The target is the Veg protein from Lactobacillales.

Target sequence: MPSTIDKIKSELTDNKGMPVTITTQLGRKKAKQQKGILKEVYPSVFIVELNDDTFVDRVSYSYTDVLTENIKLEFGDESVVE

Starting nanobody, numbered sequentially along the chain: QVQLQESGGGLVQAGESLRLSCAASGGILSRYDLGWFRQAPGKEREFVASIDWSSGSTYAMDFVKGRFTISRDNSKNTLYLQMNSLKPEDTAVYYCAAIEIYMSGGKLHVDLYWGQGTQVTVSS

Backbone model:
């Protein structure tokens, strides 16, 4: 029986390996968008490989970051139509 | 639209217990997870615990496991949070929320419907 966290994990598992745009809340009226690939979905965290600037970073996020909307996730590449 | 009203907050001493209630109306609760969040002064709102209304499956954050128990009374459309062994760091406004999680158009949606909040203050 899925918990709230398991529902988020299940959606991420279905999109493992996909291009993702992450919107991170930086404060009131400020947000940052980064693009990367959803690489791993672990029991406690998930890993995104970010392609910021000219280097690649692997960043871990918690599922509660998604639940609290500290980050928002959109899957698909830049050339996706519909 | 689901509407939520918290109650049961107050001033207690460290080590004491408190039970919060959240009365829900105005929607089909089986569509939602219902849960508790809290916000201490100067801090971001944080998730505490939730229950899938339909199945009764629960989740609680590690910082409250063993001390807080989330539950529901389906016949009264009421969510509860039993808080035992309270500590000063548990001081916050506690919010009840209805939660929907779904994927649409490539976007992972988290829709939150908030109550008004109830103050819990734990003194030493």
């Amino acid at each position: 029986m899925p918990s709230t966290i398991d529902k988020i994990k299940s959606e991420l598992t279905d999109n493992k390996g996909m291009p993702v745009t992450i919107t991170t809340q930086l404060g009131r009226k400020k947000a940052k968008q980064q693009k990367g690939i959803l690489k791993e979905v672990y029991p406690s965290v998930f890993i995104v490989e970010l392609n910021d600037d000219t280097f690649v970073d692997r960043v871990s996020y918690s599922y509660t970051d998604v639940l609290t909307e500290n980050i928002k996730l959109e899957f698909g590449d830049e050339s996706v139509v519909e | 639209q689901v509407q939520l009203q918290e109650s049961g907050g107050g001033l207690v001493q460290a080590g004491e217990s408190l039970r919060l209630s959240c009365a829900a109306s105005g929607g089909i609760l089986s569509r939602y997870d219902l849960g508790w969040f809290r916000q201490a002064p100067g801090k971001e709102r944080e998730f505490v615990a939730s229950i899938d209304w339909s199945s009764g499956s629960t989740y609680a954050m590690d910082f409250v496991k063993g001390r807080f128990t989330i539950s529901r009374d389906n016949s009264k459309n009421t969510l509860y949070l039993q808080m035992n062994s309270l500590k000063p760091e548990d001081t916050a406004v506690y919010y009840c929320a209805a939660i929907e999680i779904y994927m649409s158009g490539g976007k992972l949606h988290v829709d939150l419907y908030w109550g008004q909040g109830t103050q819990v203050t734990v003194s030493s």

All the effects described here are computed from predicted structures of the complex, and neither the structures nor the outcomes have been measured.

The first variant makes two swaps in the nanobody's CDR3, M103I and G106R, and predicted binding is sharply reduced. In the starting design, Met103 rests against the target's Glu11 and Phe75, while Gly106 forms a backbone-to-backbone hydrogen bond with Phe75, on a target strand. With both replaced, the nanobody has no reliable placement on the target. A branched isoleucine may lack methionine's reach, or arginine may crowd the strand, but the two effects can't be separated. The starting design remains the current lead.

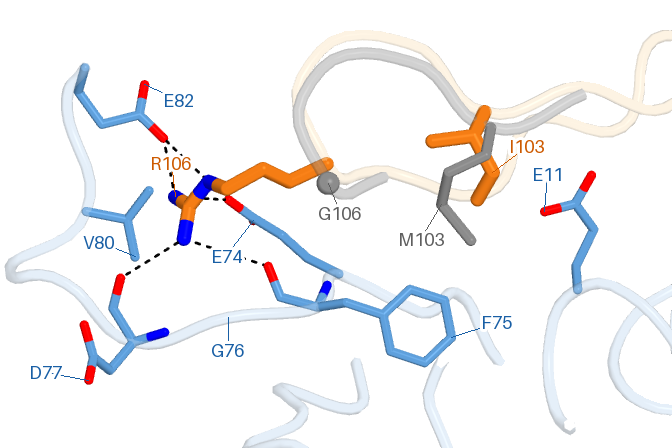
The M103I and G106R swaps near target residues Glu11, Glu74 and Phe75, with old side chains in gray, new ones in orange and the target's residues in blue. In every panel, a dashed line is a polar contact in that particular model; some don't hold up in repeat predictions, and the text doesn't count them.

Pairing S50Q in CDR2 with G106Y is predicted to destabilize the complex severely. The nanobody's small Ser50 donates or accepts a hydrogen bond with Thr4, in the target's N-terminal helix, and Gly106 lies along the target strand. Both swaps add bulk at points of contact. No dependable binding arrangement emerges, so there are no new contacts to show which is the problem.

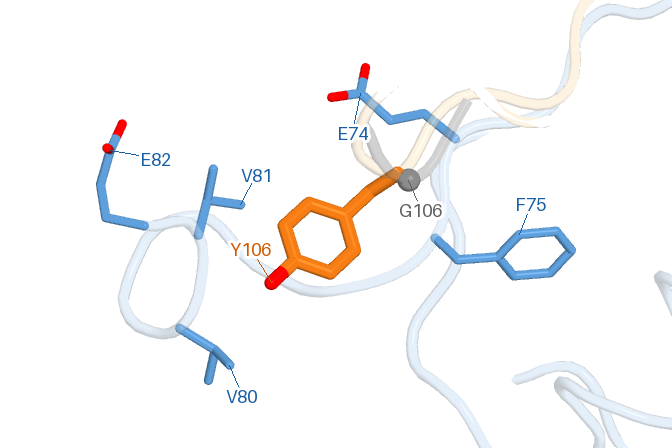
G106Y, shown with target residues Glu74, Phe75 and Val80.

With M103G alone, predicted binding is reduced. The backbone of Gly103 makes a hydrogen bond to the target's Glu11, and elsewhere the nanobody's Ile101 meets target Lys7 and its Leu112 meets target Glu69. These gains apparently don't make up for losing the methionine's packing against Glu11 and Phe75. Glycine may also leave the loop floppier, so Met103 stays.

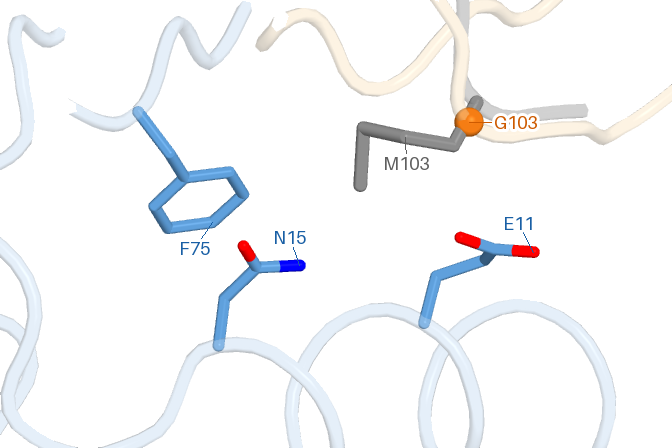
M103G beside the target's Glu11, Asn15 and Phe75.

The next variant combines D33F in CDR1 with V110Y in CDR3. Predicted binding is greatly reduced, and the complex can't be modelled with any confidence. The nanobody's Asp33 had hydrogen-bonded to both the side chain and backbone of the target's Thr4 and formed a salt bridge with its Lys7, none of which a phenyl ring can do. Val110 had nestled against the target's Val66 and Leu67, where tyrosine may be too large. Either change could account for the drop.

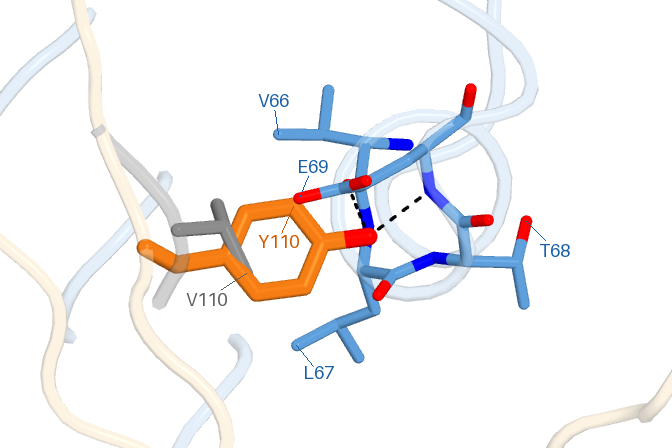
V110Y next to target residues Val66, Leu67, Thr68 and Glu69.

L108W, a single swap in CDR3, is predicted to destabilize the complex badly. Leu108 does two jobs: its side chain fits among the target's Glu11, Val66 and Leu73, and its backbone hydrogen-bonds to the backbone of Leu73. Tryptophan yields no trustworthy pose. It is hydrophobic too, so the likely trouble is shape, with a wide, rigid ring system in a space that suits leucine.

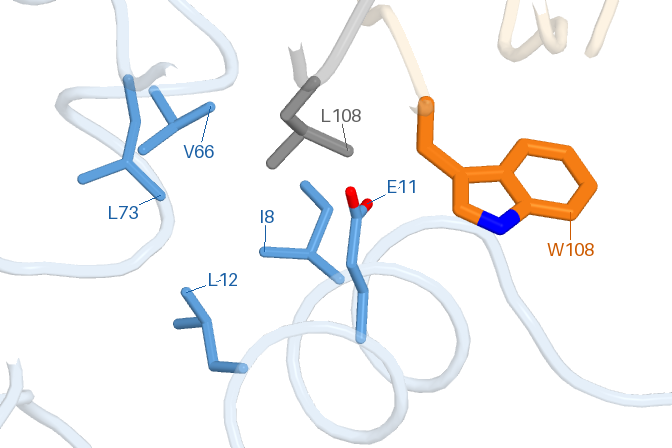
L108W among the target's Ile8, Glu11, Leu12, Val66 and Leu73.

When Y59F in CDR2 is combined with G106D, predicted binding is reduced. Phe59 keeps the tyrosine's contact with the target's Ile5 and adds one with Ser3. Asp106 preserves the backbone hydrogen bond to the target's Phe75 and also leans on that residue, so the pairing can survive a side chain here. These contacts don't explain the decline. The missing hydroxyl or a new negative charge near the target's acidic tail could be responsible, and neither swap is kept.

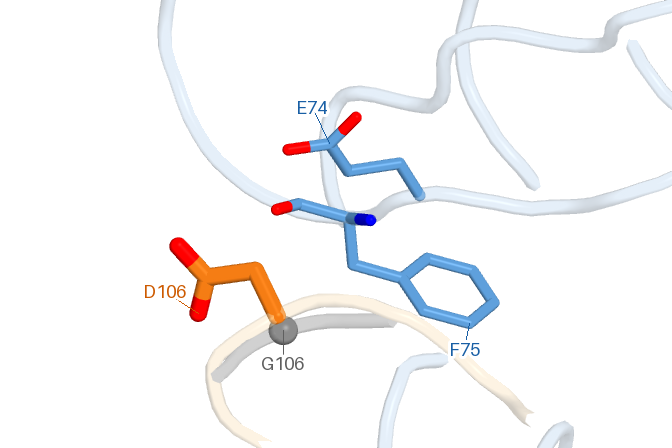
G106D alongside Glu74 and Phe75 of the target.

S57A in CDR2 is predicted to stabilize the complex. Ser57 only grazed the target's Met1 and Pro2, whereas alanine settles against Met1. A small nonpolar group plausibly suits a methionine neighbor better than a hydroxyl, which gives up favorable contact with water when it is covered. This variant becomes the current lead.

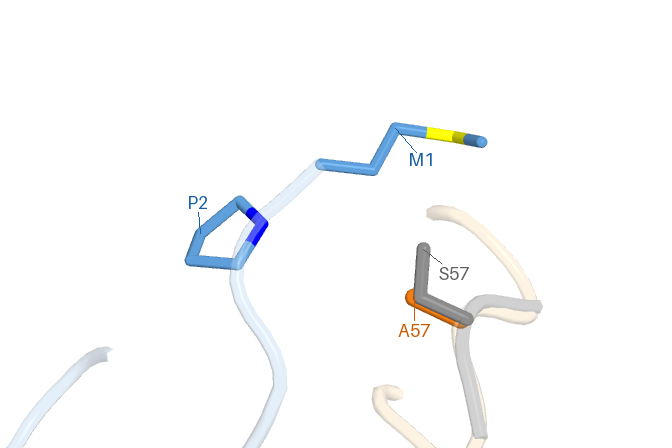
S57A with the target's Met1 and Pro2.

Predicted binding is reduced by L112I in CDR3. Leu112 sits at the edge of the interface, brushing the target's Leu67 and Glu69, and isoleucine retains only the faint touch on Leu67. Branching closer to the backbone may shorten the side chain's reach, though so small a change in contacts is only a partial explanation. Leucine is retained.

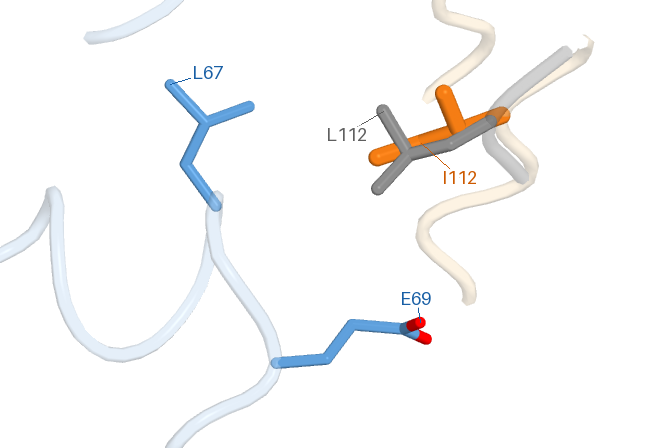
L112I near target residues Leu67 and Glu69.

I28T in CDR1 leaves predicted binding essentially unchanged. Neither isoleucine nor threonine makes lasting contact with the target, which fits a position that has little say in the interface. The nanobody's framework residue Phe37 does pick up a contact with the target's Thr68, to no evident benefit. The swap isn't carried forward.

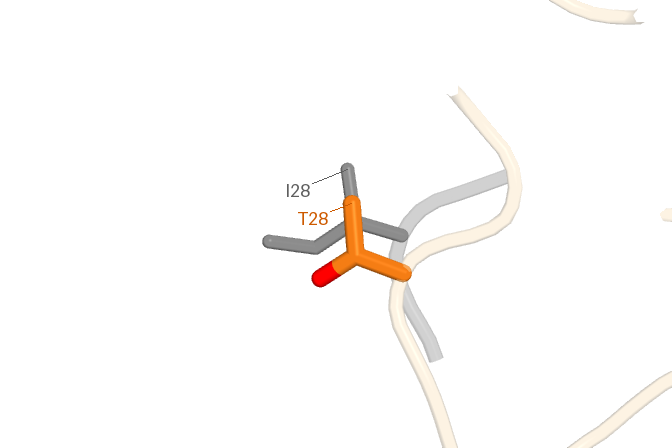
I28T, with no target residue close enough to be drawn.

L108W is tried again, now on the lead carrying Ala57, and predicted binding is once more sharply reduced. In this background Leu108 lies against the target's Glu11 and Leu73 and keeps its backbone hydrogen bond with Leu73. With tryptophan there is again no credible docking. The same result in two backgrounds supports the idea that this site has limited room.

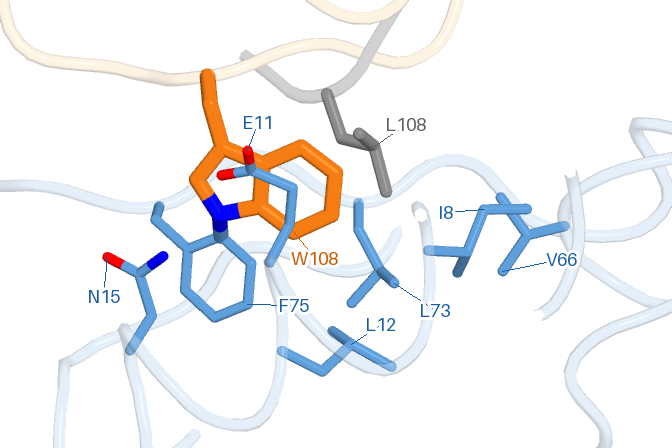
L108W surrounded by target residues including Ile8, Glu11, Leu73 and Phe75.

Together, S50M in CDR2 and I101V in CDR3 improve predicted binding. Met50 gives up serine's hydrogen bond to the target's Thr4 and instead reaches Pro2, Ile5 and Leu67, a nonpolar patch well suited to a flexible, greasy side chain. Val101 keeps isoleucine's contacts with the target's Thr4 and Ile8 and adds Lys7.

The neighbors rearrange as well. The nanobody's Asp33 and Asp52 both lose their salt bridges to target Lys7, and its Tyr59 loses a contact with target Ser3. Asp33 now touches the target's Pro2 and hydrogen-bonds to the side chain and backbone of Ser3. The new packing and hydrogen bonds seem to outweigh the lost ion pairs, although neither swap can be credited alone. Both go into the current lead.

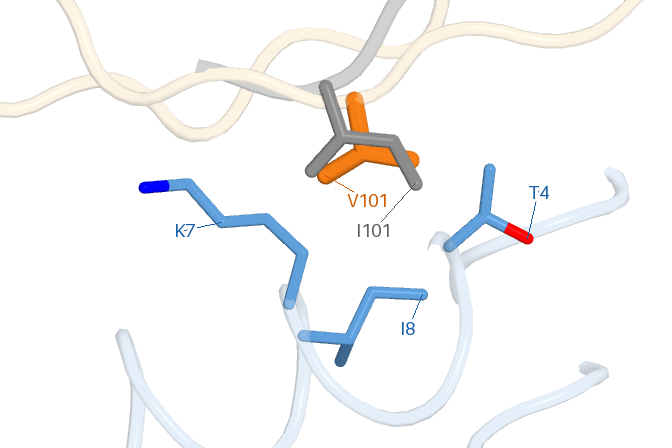
I101V against the target's Thr4, Lys7 and Ile8.

For D33I in CDR1, predicted binding is drastically reduced. By now Asp33 hydrogen-bonds to the side chains and backbones of the target's Ser3 and Thr4, and packs against Pro2 and Thr4. This is the start of a helix, where exposed backbone NH groups welcome a carboxylate. Isoleucine can't accept those bonds, which probably explains why no convincing complex forms, and may bear on the earlier variant with phenylalanine here. Asp33 stays.

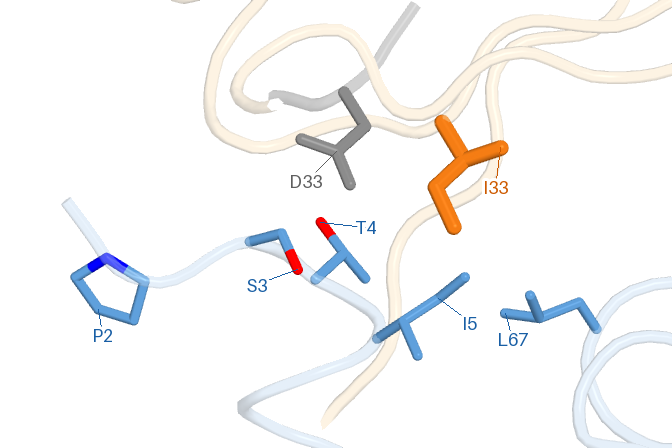
D33I near target residues Pro2, Ser3, Thr4 and Ile5.

G105W in CDR3 makes no appreciable difference to predicted binding. Glycine and tryptophan alike only skim the target's Glu74. The large ring seems to find room without finding a surface to pack on, and the current lead keeps its glycine.

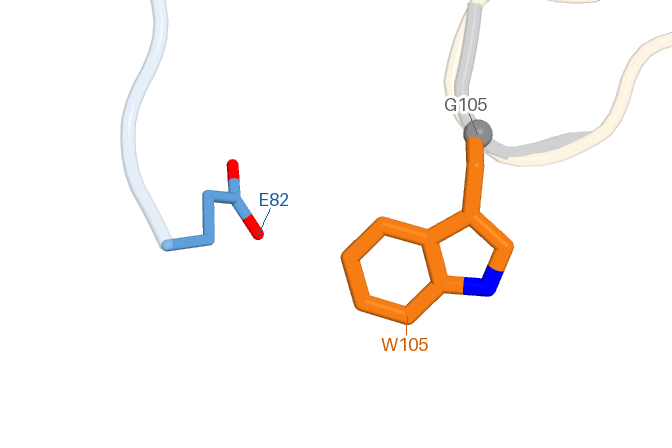
G105W with the target's Glu82.

The CDR3 swap V110N is predicted to destabilize the complex strongly. In the current lead, Val110 packs against the target's Val66, Leu67 and Glu69. Asparagine still touches Glu69 and forms hydrogen bonds to the backbone of Val66 and Leu67, but loses the packing on those two residues. Hydrogen bonds that merely replace ones to water are likely a poor trade for buried hydrophobic surface, so valine remains.

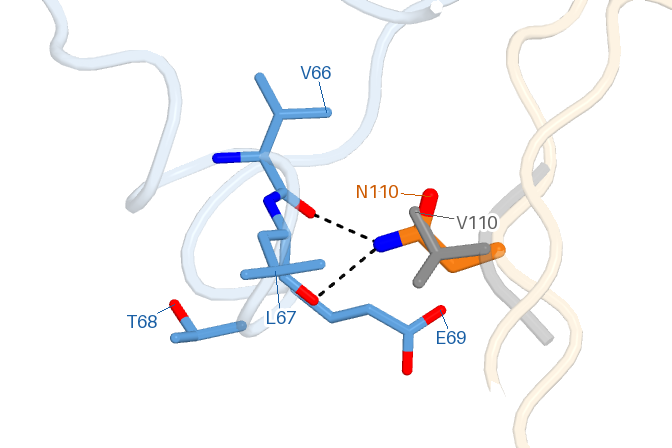
V110N beside Val66, Leu67, Thr68 and Glu69 of the target.

With L112K in CDR3, predicted binding is improved. Where leucine made only glancing contact with the target's Leu67, lysine hydrogen-bonds to that residue's backbone and forms a salt bridge with Glu69. The nanobody's Ile99 also gains packing against Leu67. A long, positively charged side chain appears to reach polar partners at this edge that neither leucine nor isoleucine could use. Lys112 joins the current lead.

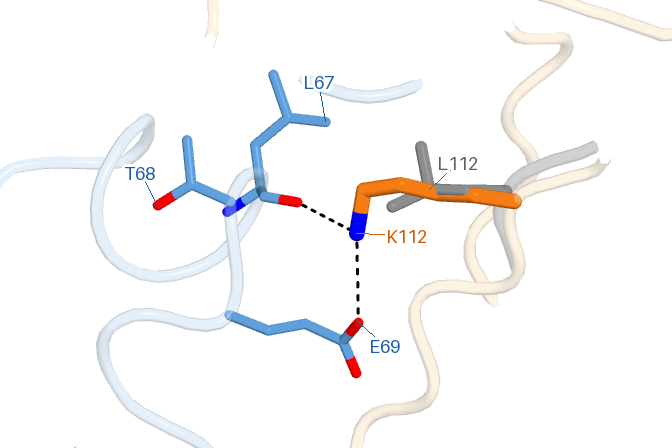
L112K with target residues Leu67, Thr68 and Glu69.

V110D reduces predicted binding by a wide margin. Aspartate still contacts the target's Leu67 and Glu69, but it loses Val66 and puts a negative charge close to that of Glu69. A new contact between the nanobody's Asp33 and target Ser3 doesn't compensate. Repulsion probably contributes, but neutral asparagine also fared poorly, so the shared cause is more likely the loss of valine's nonpolar fit. The swap is dropped.

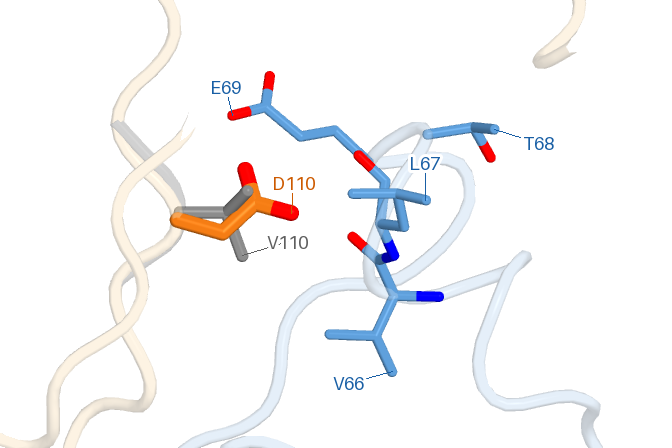
V110D facing the target's Val66, Leu67 and Glu69.

The best design overall carries S50M, S57A, I101V and L112K. Its interface is modelled with confidence, and its predicted binding is greatly improved over the starting nanobody.

Final sequence: QVQLQESGGGLVQAGESLRLSCAASGGILSRYDLGWFRQAPGKEREFVAMIDWSSGATYAMDFVKGRFTISRDNSKNTLYLQMNSLKPEDTAVYYCAAIEVYMSGGKLHVDKYWGQGTQVTVSS

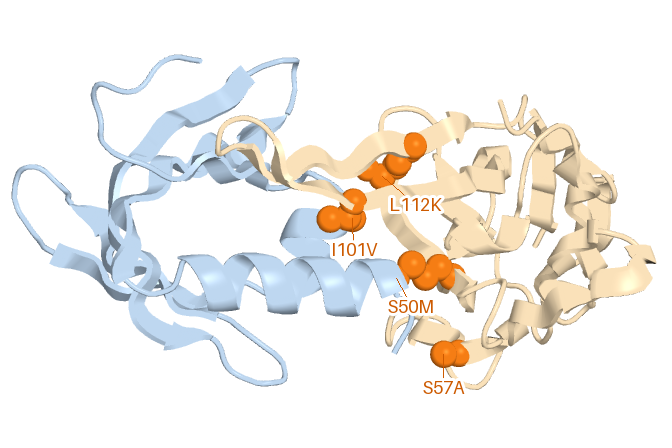
The whole final complex, with the target in pale blue, the nanobody in pale orange and the side chains that differ from the start as orange spheres.

At the target's N-terminus, the predictions favor a polar anchor with nonpolar packing around it. The nanobody's Asp33 hydrogen-bonds to target Ser3 and Thr4, helped by Asp52 at the backbone of Ser3. A small alanine at nanobody position 57 suits target Met1. Met50 and Val101, favored as a pair, cover the target's Pro2, Ile5 and Leu67 and its Thr4, Lys7 and Ile8, respectively.

In CDR3, the predictions favor backbone pairing of Gly106 and Leu108 with the target's Phe75 and Leu73, supported by modestly sized hydrophobic side chains: Met103 on target Glu11 and Phe75, Leu108 on Val66 and Leu73, and Val110 on Val66 and Leu67. At the rim, they favor a lysine at 112 to meet the target's Glu69.

They disfavor a hydrophobic replacement for Asp33, glycine at 103, tryptophan at 108, isoleucine at 112 and polar or acidic residues at 110. Every variant that replaced Gly106 also scored lower, though always with a second swap, so keeping it is a cautious choice. The swaps tried at positions 28 and 105 have little predicted effect.